Interviewer: A tryptophan, flanked by leucines and valines, stands out in this mostly helical site. The target is a tetracycline repressor-like C-terminal domain-containing protein from Actinomycetes, and the binder is a 70-residue minibinder.

The target reads: MDLVDRYGQDGGGRADERPTGETVKTRLGRLLAIQEQLLTNLHSLRDLVQWLDEVVRLERGRDDEICPLADLAELLADGDEAGRSAVRACFAAWESLLAVGITGVRDNGELAADVDPERLATGLMAALQGGLLLARTTRDVRRLEVALDIALGYVRTHAVTP

The starting binder reads: MERSIRELIRELERAIREGDFAAADSTVDELIDRIPESPPSEKTALVQILLEMLLIFIVKEEMRERRRRH

Co-folded model of the target and the binder:
């Protein structure tokens, strides 16, 4: 997947003039760049917890809305290899950004120096995506809360507390 | 008249569900432009939701492209 963060720039053709698929990839790249900026500003476990608490608060405030994430599970079950490959690339980029955030927490001295941020990012990503899927399909935000509590509990076992 | 973030998210959900990719694209563009206006506590969650909705959009587009070849 080619992620481009060049809105308003002349970059190898005009992405806004391309078929929907290429325009969406450009917008995904822009969103990943924004998320990278936000996650790069994580300095502490407290910041990480606050970010995930904000996700829970937003999910709790969404009355009777069906999140497209449940649709994603259906598409993956019925999709072909091209669709699975695109999803894999998107999740890889997202996990990489989470790992950047966790690396910042570790380098700030709050996680054990030998922790593997990519491993923790995979666990958090699984808990977040699985929790959102369950919360939305069952209309019960507690599913997301439990998933994140367990994943954050594991991250905390690596915490360096004074 | 400016639609709320909540209204835009609902429109995006409708557009993706119904395969209205032009409406989905335009709605995502407007939501992205609204991120700087969001309260700091909500920016991260809004970006999270948008990333997940775009992922579904990409998967649906890849599946449509495959069907056209068959």
């Amino acid at each position: 997947m080619d992620l481009v963060d060049r809105y308003g720039q002349d970059g190898g053709g005009r992405a806004d003039e391309r078929p929907t698929g290429e325009t969406v990839k450009t917008r995904l790249g822009r969103l990943l760049a924004i998320q990278e900026q936000l996650l790069t500003n994580l300095h502490s476990l407290r910041d990480l917890v606050q970010w995930l608490d904000e996700v829970v608060r937003l999910e709790r405030g969404r009355d009777d809305e069906i999140c497209p994430l449940a649709d994603l599970a259906e598409l993956l079950a019925d999709g072909d290899e091209a669709g699975r490959s695109a999803v894999r690339a998107c999740f890889a980029a997202w996990e990489s950004l989470l790992a950047v955030g966790i690396t910042g927490v570790r380098d700030n001295g709050e996680l054990a120096a030998d922790v593997d941020p990519e491993r923790l990012a995979t666990g958090l990503m699984a808990a977040l995506q699985g929790g959102l899927l369950l919360a939305r399909t069952t209309r019960d935000v507690r599913r997301l809360e439990v998933a994140l509590d367990i994943a954050l509990g594991y991250v905390r076992t690596h915490a360096v507390t004074p | 008249m400016e639609r709320s973030i909540r209204e835009l998210i609902r429109e995006l959900e409708r557009a993706i569900r119904e395969g209205d990719f032009a409406a989905a694209d335009s709605t995502v563009d407007e939501l992205i432009d609204r991120i700087p206006e969001s309260p700091p506590s909500e920016k991260t969650a809004l970006v999270q939701i948008l990333l997940e909705m775009l992922l579904i959009f990409i998967v649906k587009e890849e599946m449509r492209e495959r069907r056209r070849r068959h």

What do we know about how they meet?

Designer: Every structure here is computed, and every effect reflects how a prediction model scores the interface, so nothing is measured. The binder's third helix runs along the site and reaches that tryptophan, W94, while its first two helices add contacts. Each design is compared with the working design, the best so far.

Interviewer: Take V47D with V59M, both in the binder's third helix. What happens?

Designer: The pair is predicted to diminish binding. V47 originally rests against the target's L31 and Q35, and V59 against its L75 and V87. The new design cannot be placed with confidence, so its contacts are unknown. A charge beside a leucine could be costly, but neither substitution can be singled out, and neither is kept.

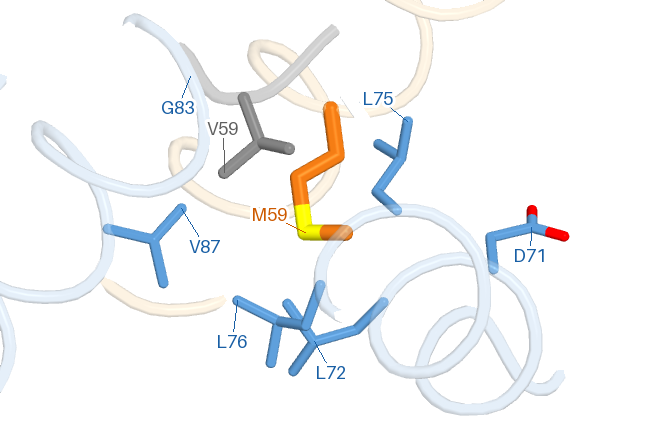
V59M near the target's L72, L75 and V87, with the old side chain gray, the new one orange and target residues blue. Only one of the repeated predictions is pictured each time, with dashes for its possible hydrogen bonds; the text follows the consensus of the predictions, so the two can differ.

Interviewer: What about R10E, in the first helix?

Designer: Predicted binding is essentially unchanged. The arginine only grazes the target's D63, and the glutamate finds no consistent partner. Reversing a charge probably matters little when the side chain is so loosely engaged. R10 stays.

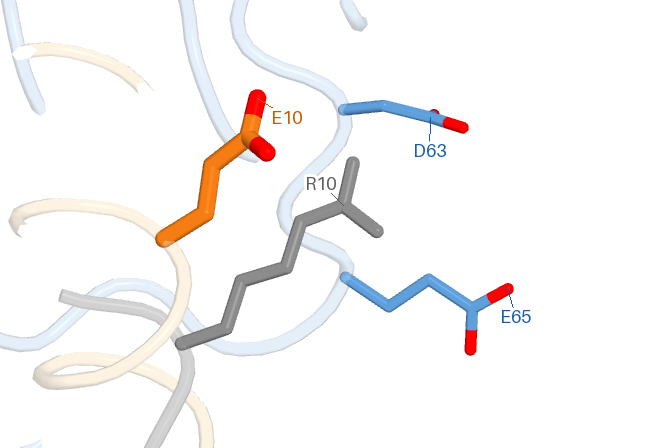
R10E with the target's D63 and E65.

Interviewer: And T44A, near the start of the third helix?

Designer: This design is superior by the score. Threonine lies against the target's W51. Alanine keeps that contact, adds the target's L38, and makes backbone hydrogen bonds to its Q35 and W51. The smaller side chain may let the backbone approach more closely, and alanine also suits a helix better. T44A enters the working design.

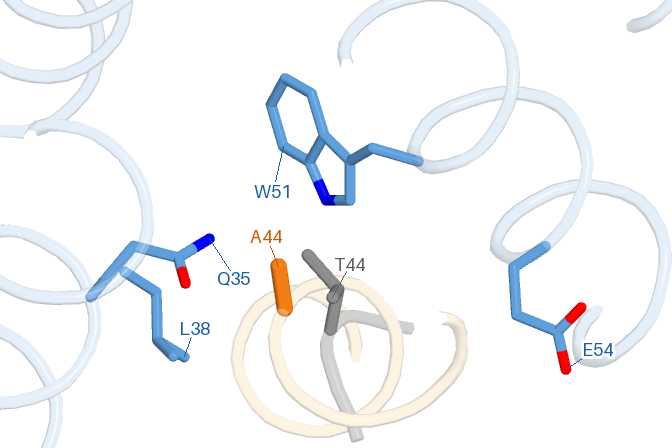
T44A among the target's Q35, L38, W51 and E54.

Interviewer: How does D29W, in the second helix, fare?

Designer: It is expected to be a weaker binder. Aspartate forms a salt bridge with the target's R27, whereas tryptophan merely leans against it. The binder's F21 and D25 also lose contact with the target's T20 and T23, respectively. Extra bulk seems a poor substitute for the charge pair, so D29 remains.

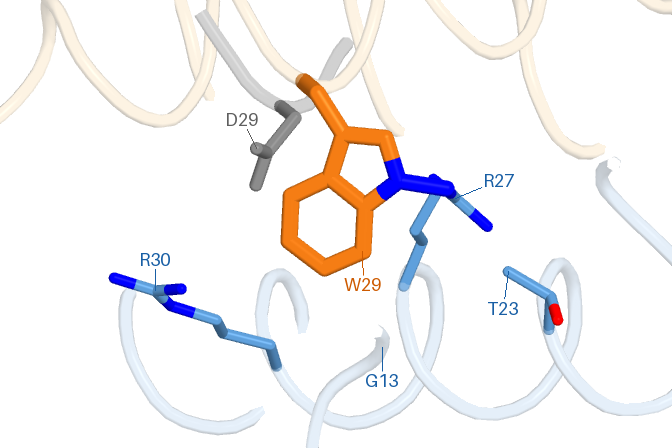
D29W beside the target's T23, R27 and R30.

Interviewer: L55I swaps one isomer for another in the third helix. What is the result?

Designer: The swap is predicted to destabilize the complex. Leucine touches the target's C90, and isoleucine touches both C90 and W94, so the contacts alone don't explain the decline. Isoleucine branches closer to the backbone, which may fit this stretch of helix less well. Leucine is retained.

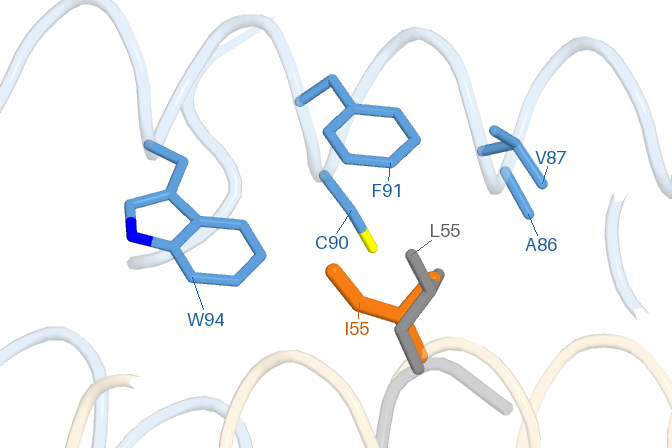
L55I with the target's V87, C90, F91 and W94.

Interviewer: What does D25L do in the second helix?

Designer: Predicted binding is stronger. Aspartate touches the target's T23 and forms a salt bridge with its R27. Leucine gives up both interactions and settles against the target's V24 and R27. An arginine has a hydrocarbon stem as well as a charged tip, so nonpolar contact plausibly pays here while the binder's D29 still supplies the opposite charge. D25L joins T44A in the working design.

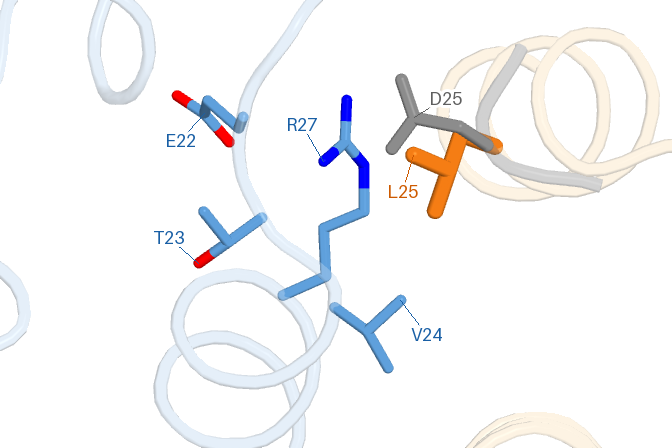
D25L next to the target's T23, V24 and R27.

Interviewer: Suppose L25K and V47L come together.

Designer: That design is far inferior by the score. Lysine at 25 loses the target's V24 and brings a positive charge alongside its R27. Leucine at 47 keeps valine's contacts with the target's L31, I34 and Q35 and adds L38, while the binder's A44 loses L38 and its hydrogen bond to Q35. Charge repulsion, crowding or both could be responsible. Both substitutions are dropped.

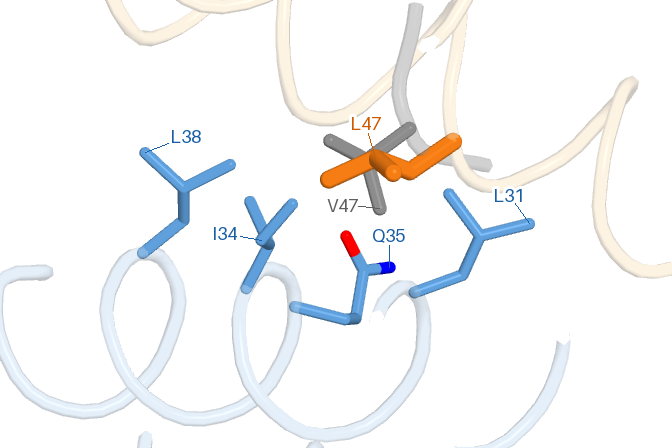
V47L against the target's L31, I34, Q35 and L38.

Interviewer: And V59I, by itself?

Designer: The score hardly moves. In the working design valine touches the target's L75, and isoleucine reaches its L72 and V87 as well. There appears to be room for another methyl group, but no clear reward for it. V59 stays.

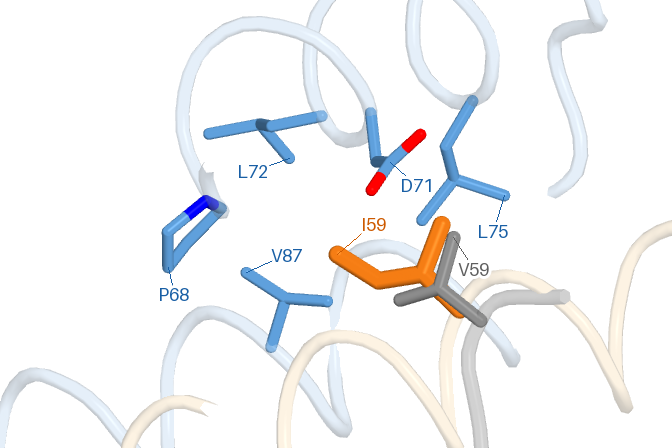
V59I near the target's L72, L75 and V87.

Interviewer: What is the prediction for L55K?

Designer: A much weaker binder is expected. Leucine now sits among the target's V87, C90 and W94. Lysine instead lies against the target's F91 and hydrogen-bonds to its Q129. The binder moves, and its A44 loses the target's Q35 and L38. One hydrogen bond probably cannot repay the cost of putting a charge in this greasy pocket. With the isoleucine result, this suggests that both shape and nonpolar character matter, and L55 is kept.

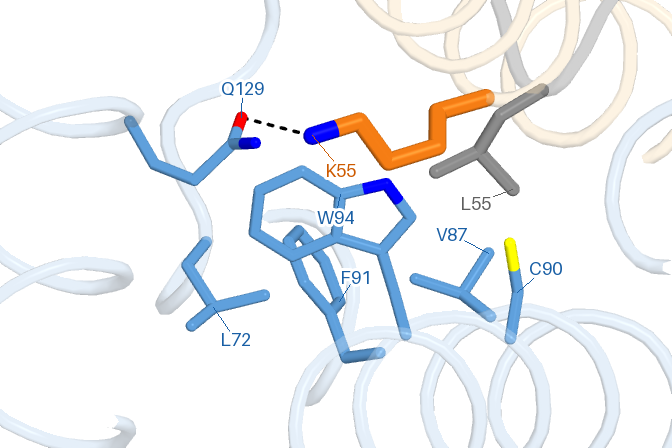
L55K with the target's V87, C90, F91, W94 and Q129.

Interviewer: How about D29S with E61D, in the second and third helices?

Designer: Together they are predicted to diminish binding sharply. Serine at 29 reduces the salt bridge with the target's R27 to a hydrogen bond. At 61, glutamate only brushes the target's Y7, whereas aspartate forms a salt bridge with its R18. Losing the charge at 29 would fit the D29W result, but the two effects cannot be separated. Neither is carried forward.

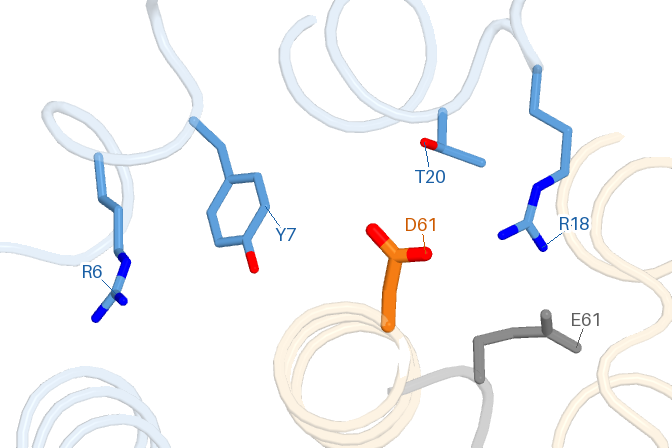
E61D with the target's Y7, R18 and T20.

Interviewer: And E42D with E61L, toward opposite ends of the third helix?

Designer: This pair is predicted to boost binding greatly. Glutamate at 42 sits close to the target's E54, a like charge, while the shorter aspartate forms a salt bridge with its R57. Leucine at 61 exchanges the glancing Y7 contact for the target's P19, T20 and V24. The binder also repositions, bringing its F21 and L25 against that same proline. Better charge pairing and a new nonpolar cluster may each contribute, though neither substitution is isolated. Both enter the working design.

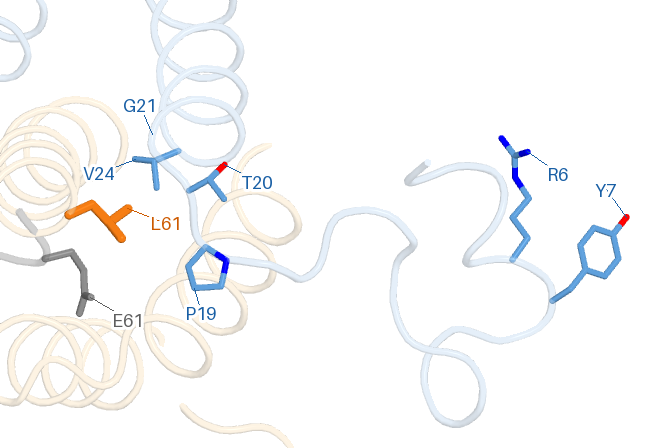
E61L beside the target's P19, T20, G21 and V24.

Interviewer: What comes of E52H, in the middle of that helix?

Designer: Predicted binding stays about level. Glutamate forms a salt bridge with the target's R136. Histidine trades it for contacts with the target's P68, L69 and W94 and a hydrogen bond to its Q129. The two arrangements seem to be worth about the same, and E52 remains.

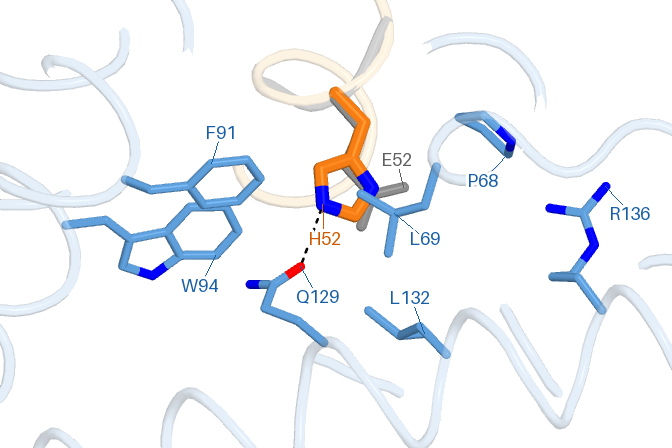
E52H among the target's P68, L69, W94, Q129 and R136.

Interviewer: What about removing a side chain with A45G?

Designer: The design is neither superior nor inferior by the score. Alanine's methyl group touches the target's V55 and L58. Glycine loses those contacts but makes a backbone-to-backbone hydrogen bond with the target's E54, which may compensate. The working design keeps A45.

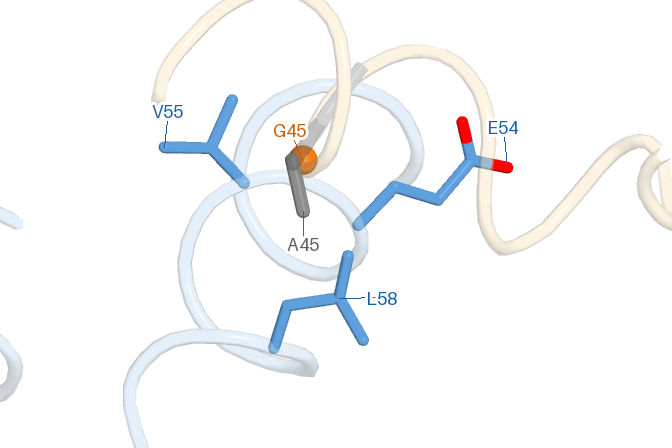
A45G with the target's E54, V55 and L58.

Interviewer: How does L54V, also in the third helix, compare?

Designer: It is predicted to destabilize the complex. Leucine contacts the target's R27 and L28, while valine keeps L28 and exchanges R27 for L31. Farther off, the binder's D42 loses its salt bridge with the target's R57. Valine's shorter reach and poorer fit to a helix are plausible causes. L54 is retained.

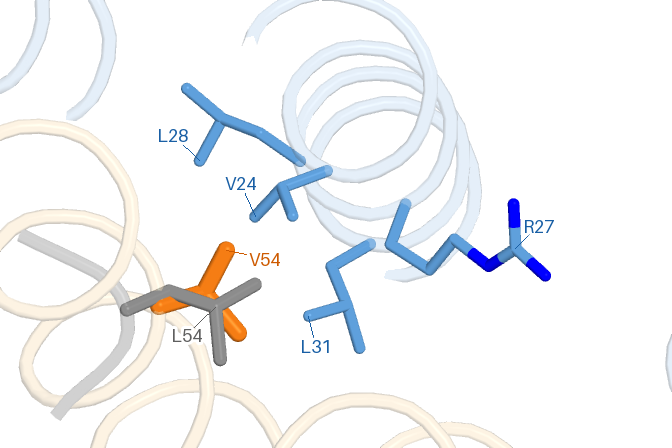
L54V near the target's R27, L28 and L31.

Interviewer: Consider R10Y with I56S, in the first and third helices.

Designer: Predicted binding is much weaker. By now R10 forms a salt bridge with the target's D63, and tyrosine has no lasting contact there. Isoleucine at 56 covers the target's P68 and L72, whereas serine only hydrogen-bonds to its D71. The binder's L55 also loses the target's L28 and L72. Thinner nonpolar packing is a likely cost, but the lost salt bridge may count too. The earlier neutral R10E cannot settle this, since that bridge was absent then. Both are discarded.

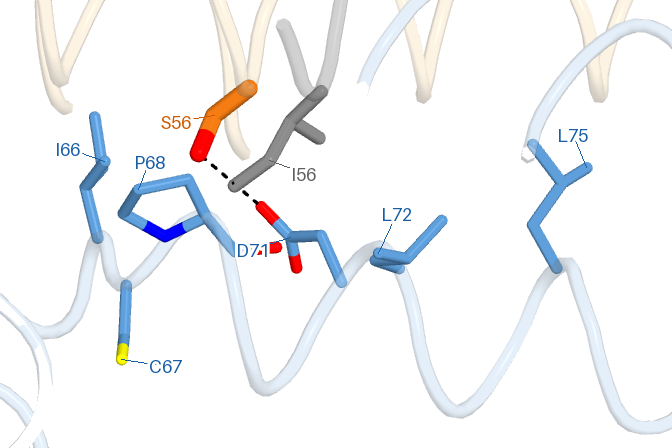
I56S with the target's P68, D71 and L72.

Interviewer: And P36K, at the end of the second helix?

Designer: It is inferior by the score, and by a wide margin. Proline has no regular contact with the target, while lysine puts a positive charge near the target's R30. The binder's neighboring I35 loses the target's I34, and its L55 and I58 lose the target's L28 and A86, respectively. Repulsion may contribute, and proline's rigid ring may also help set the path into the third helix. P36 stays.

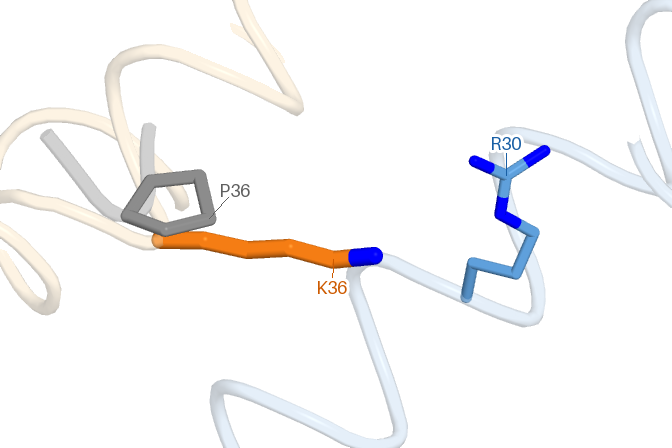
P36K and the target's R30.

Interviewer: Which design comes out best overall?

Designer: The one carrying D25L, E42D, T44A and E61L. It is expected to be a far stronger binder than the start, and its interface is modelled with confidence.

Its sequence is: MERSIRELIRELERAIREGDFAAALSTVDELIDRIPESPPSDKAALVQILLEMLLIFIVKLEMRERRRRH

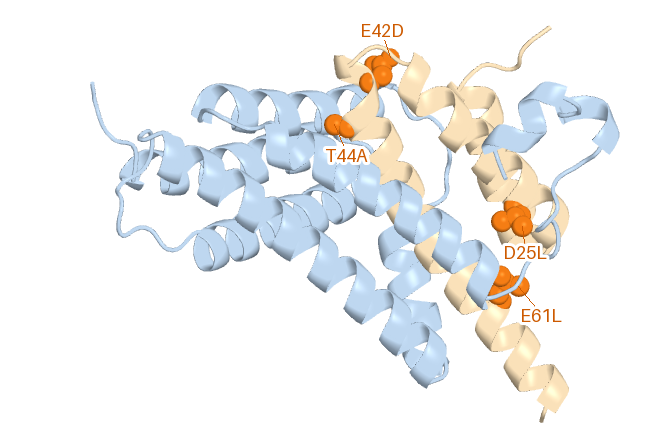
The whole final complex, with the target pale blue, the binder pale orange and the side chains that differ from the start as orange spheres.

Interviewer: So what does this target want from a binder?

Designer: The predictions favor a long nonpolar face on the third helix. At its center, the binder's L55 sits among the target's L28, L72, V87, C90 and F91, and L51 reaches the target's W94. Leucine is preferred to the branched alternatives tried at 54 and 55. The binder's V47, I56 and I58 extend that face, and position 59 accepts valine or isoleucine. Small residues suit 44 and 45. Leucine is favored at 25 and, on evidence from a paired change, at 61, both meeting the target's P19.

Around this core, the predictions favor acids facing the target's arginines: D29 with R27, and probably D42 with R57. The binder's E52 pairs with the target's R136, although histidine does about as well. They argue against a charge at 55, lysine in place of P36, and tryptophan in place of D29. More tentatively, since these come from paired changes, avoid lysine at 25, aspartate or leucine at 47, and serine at 56.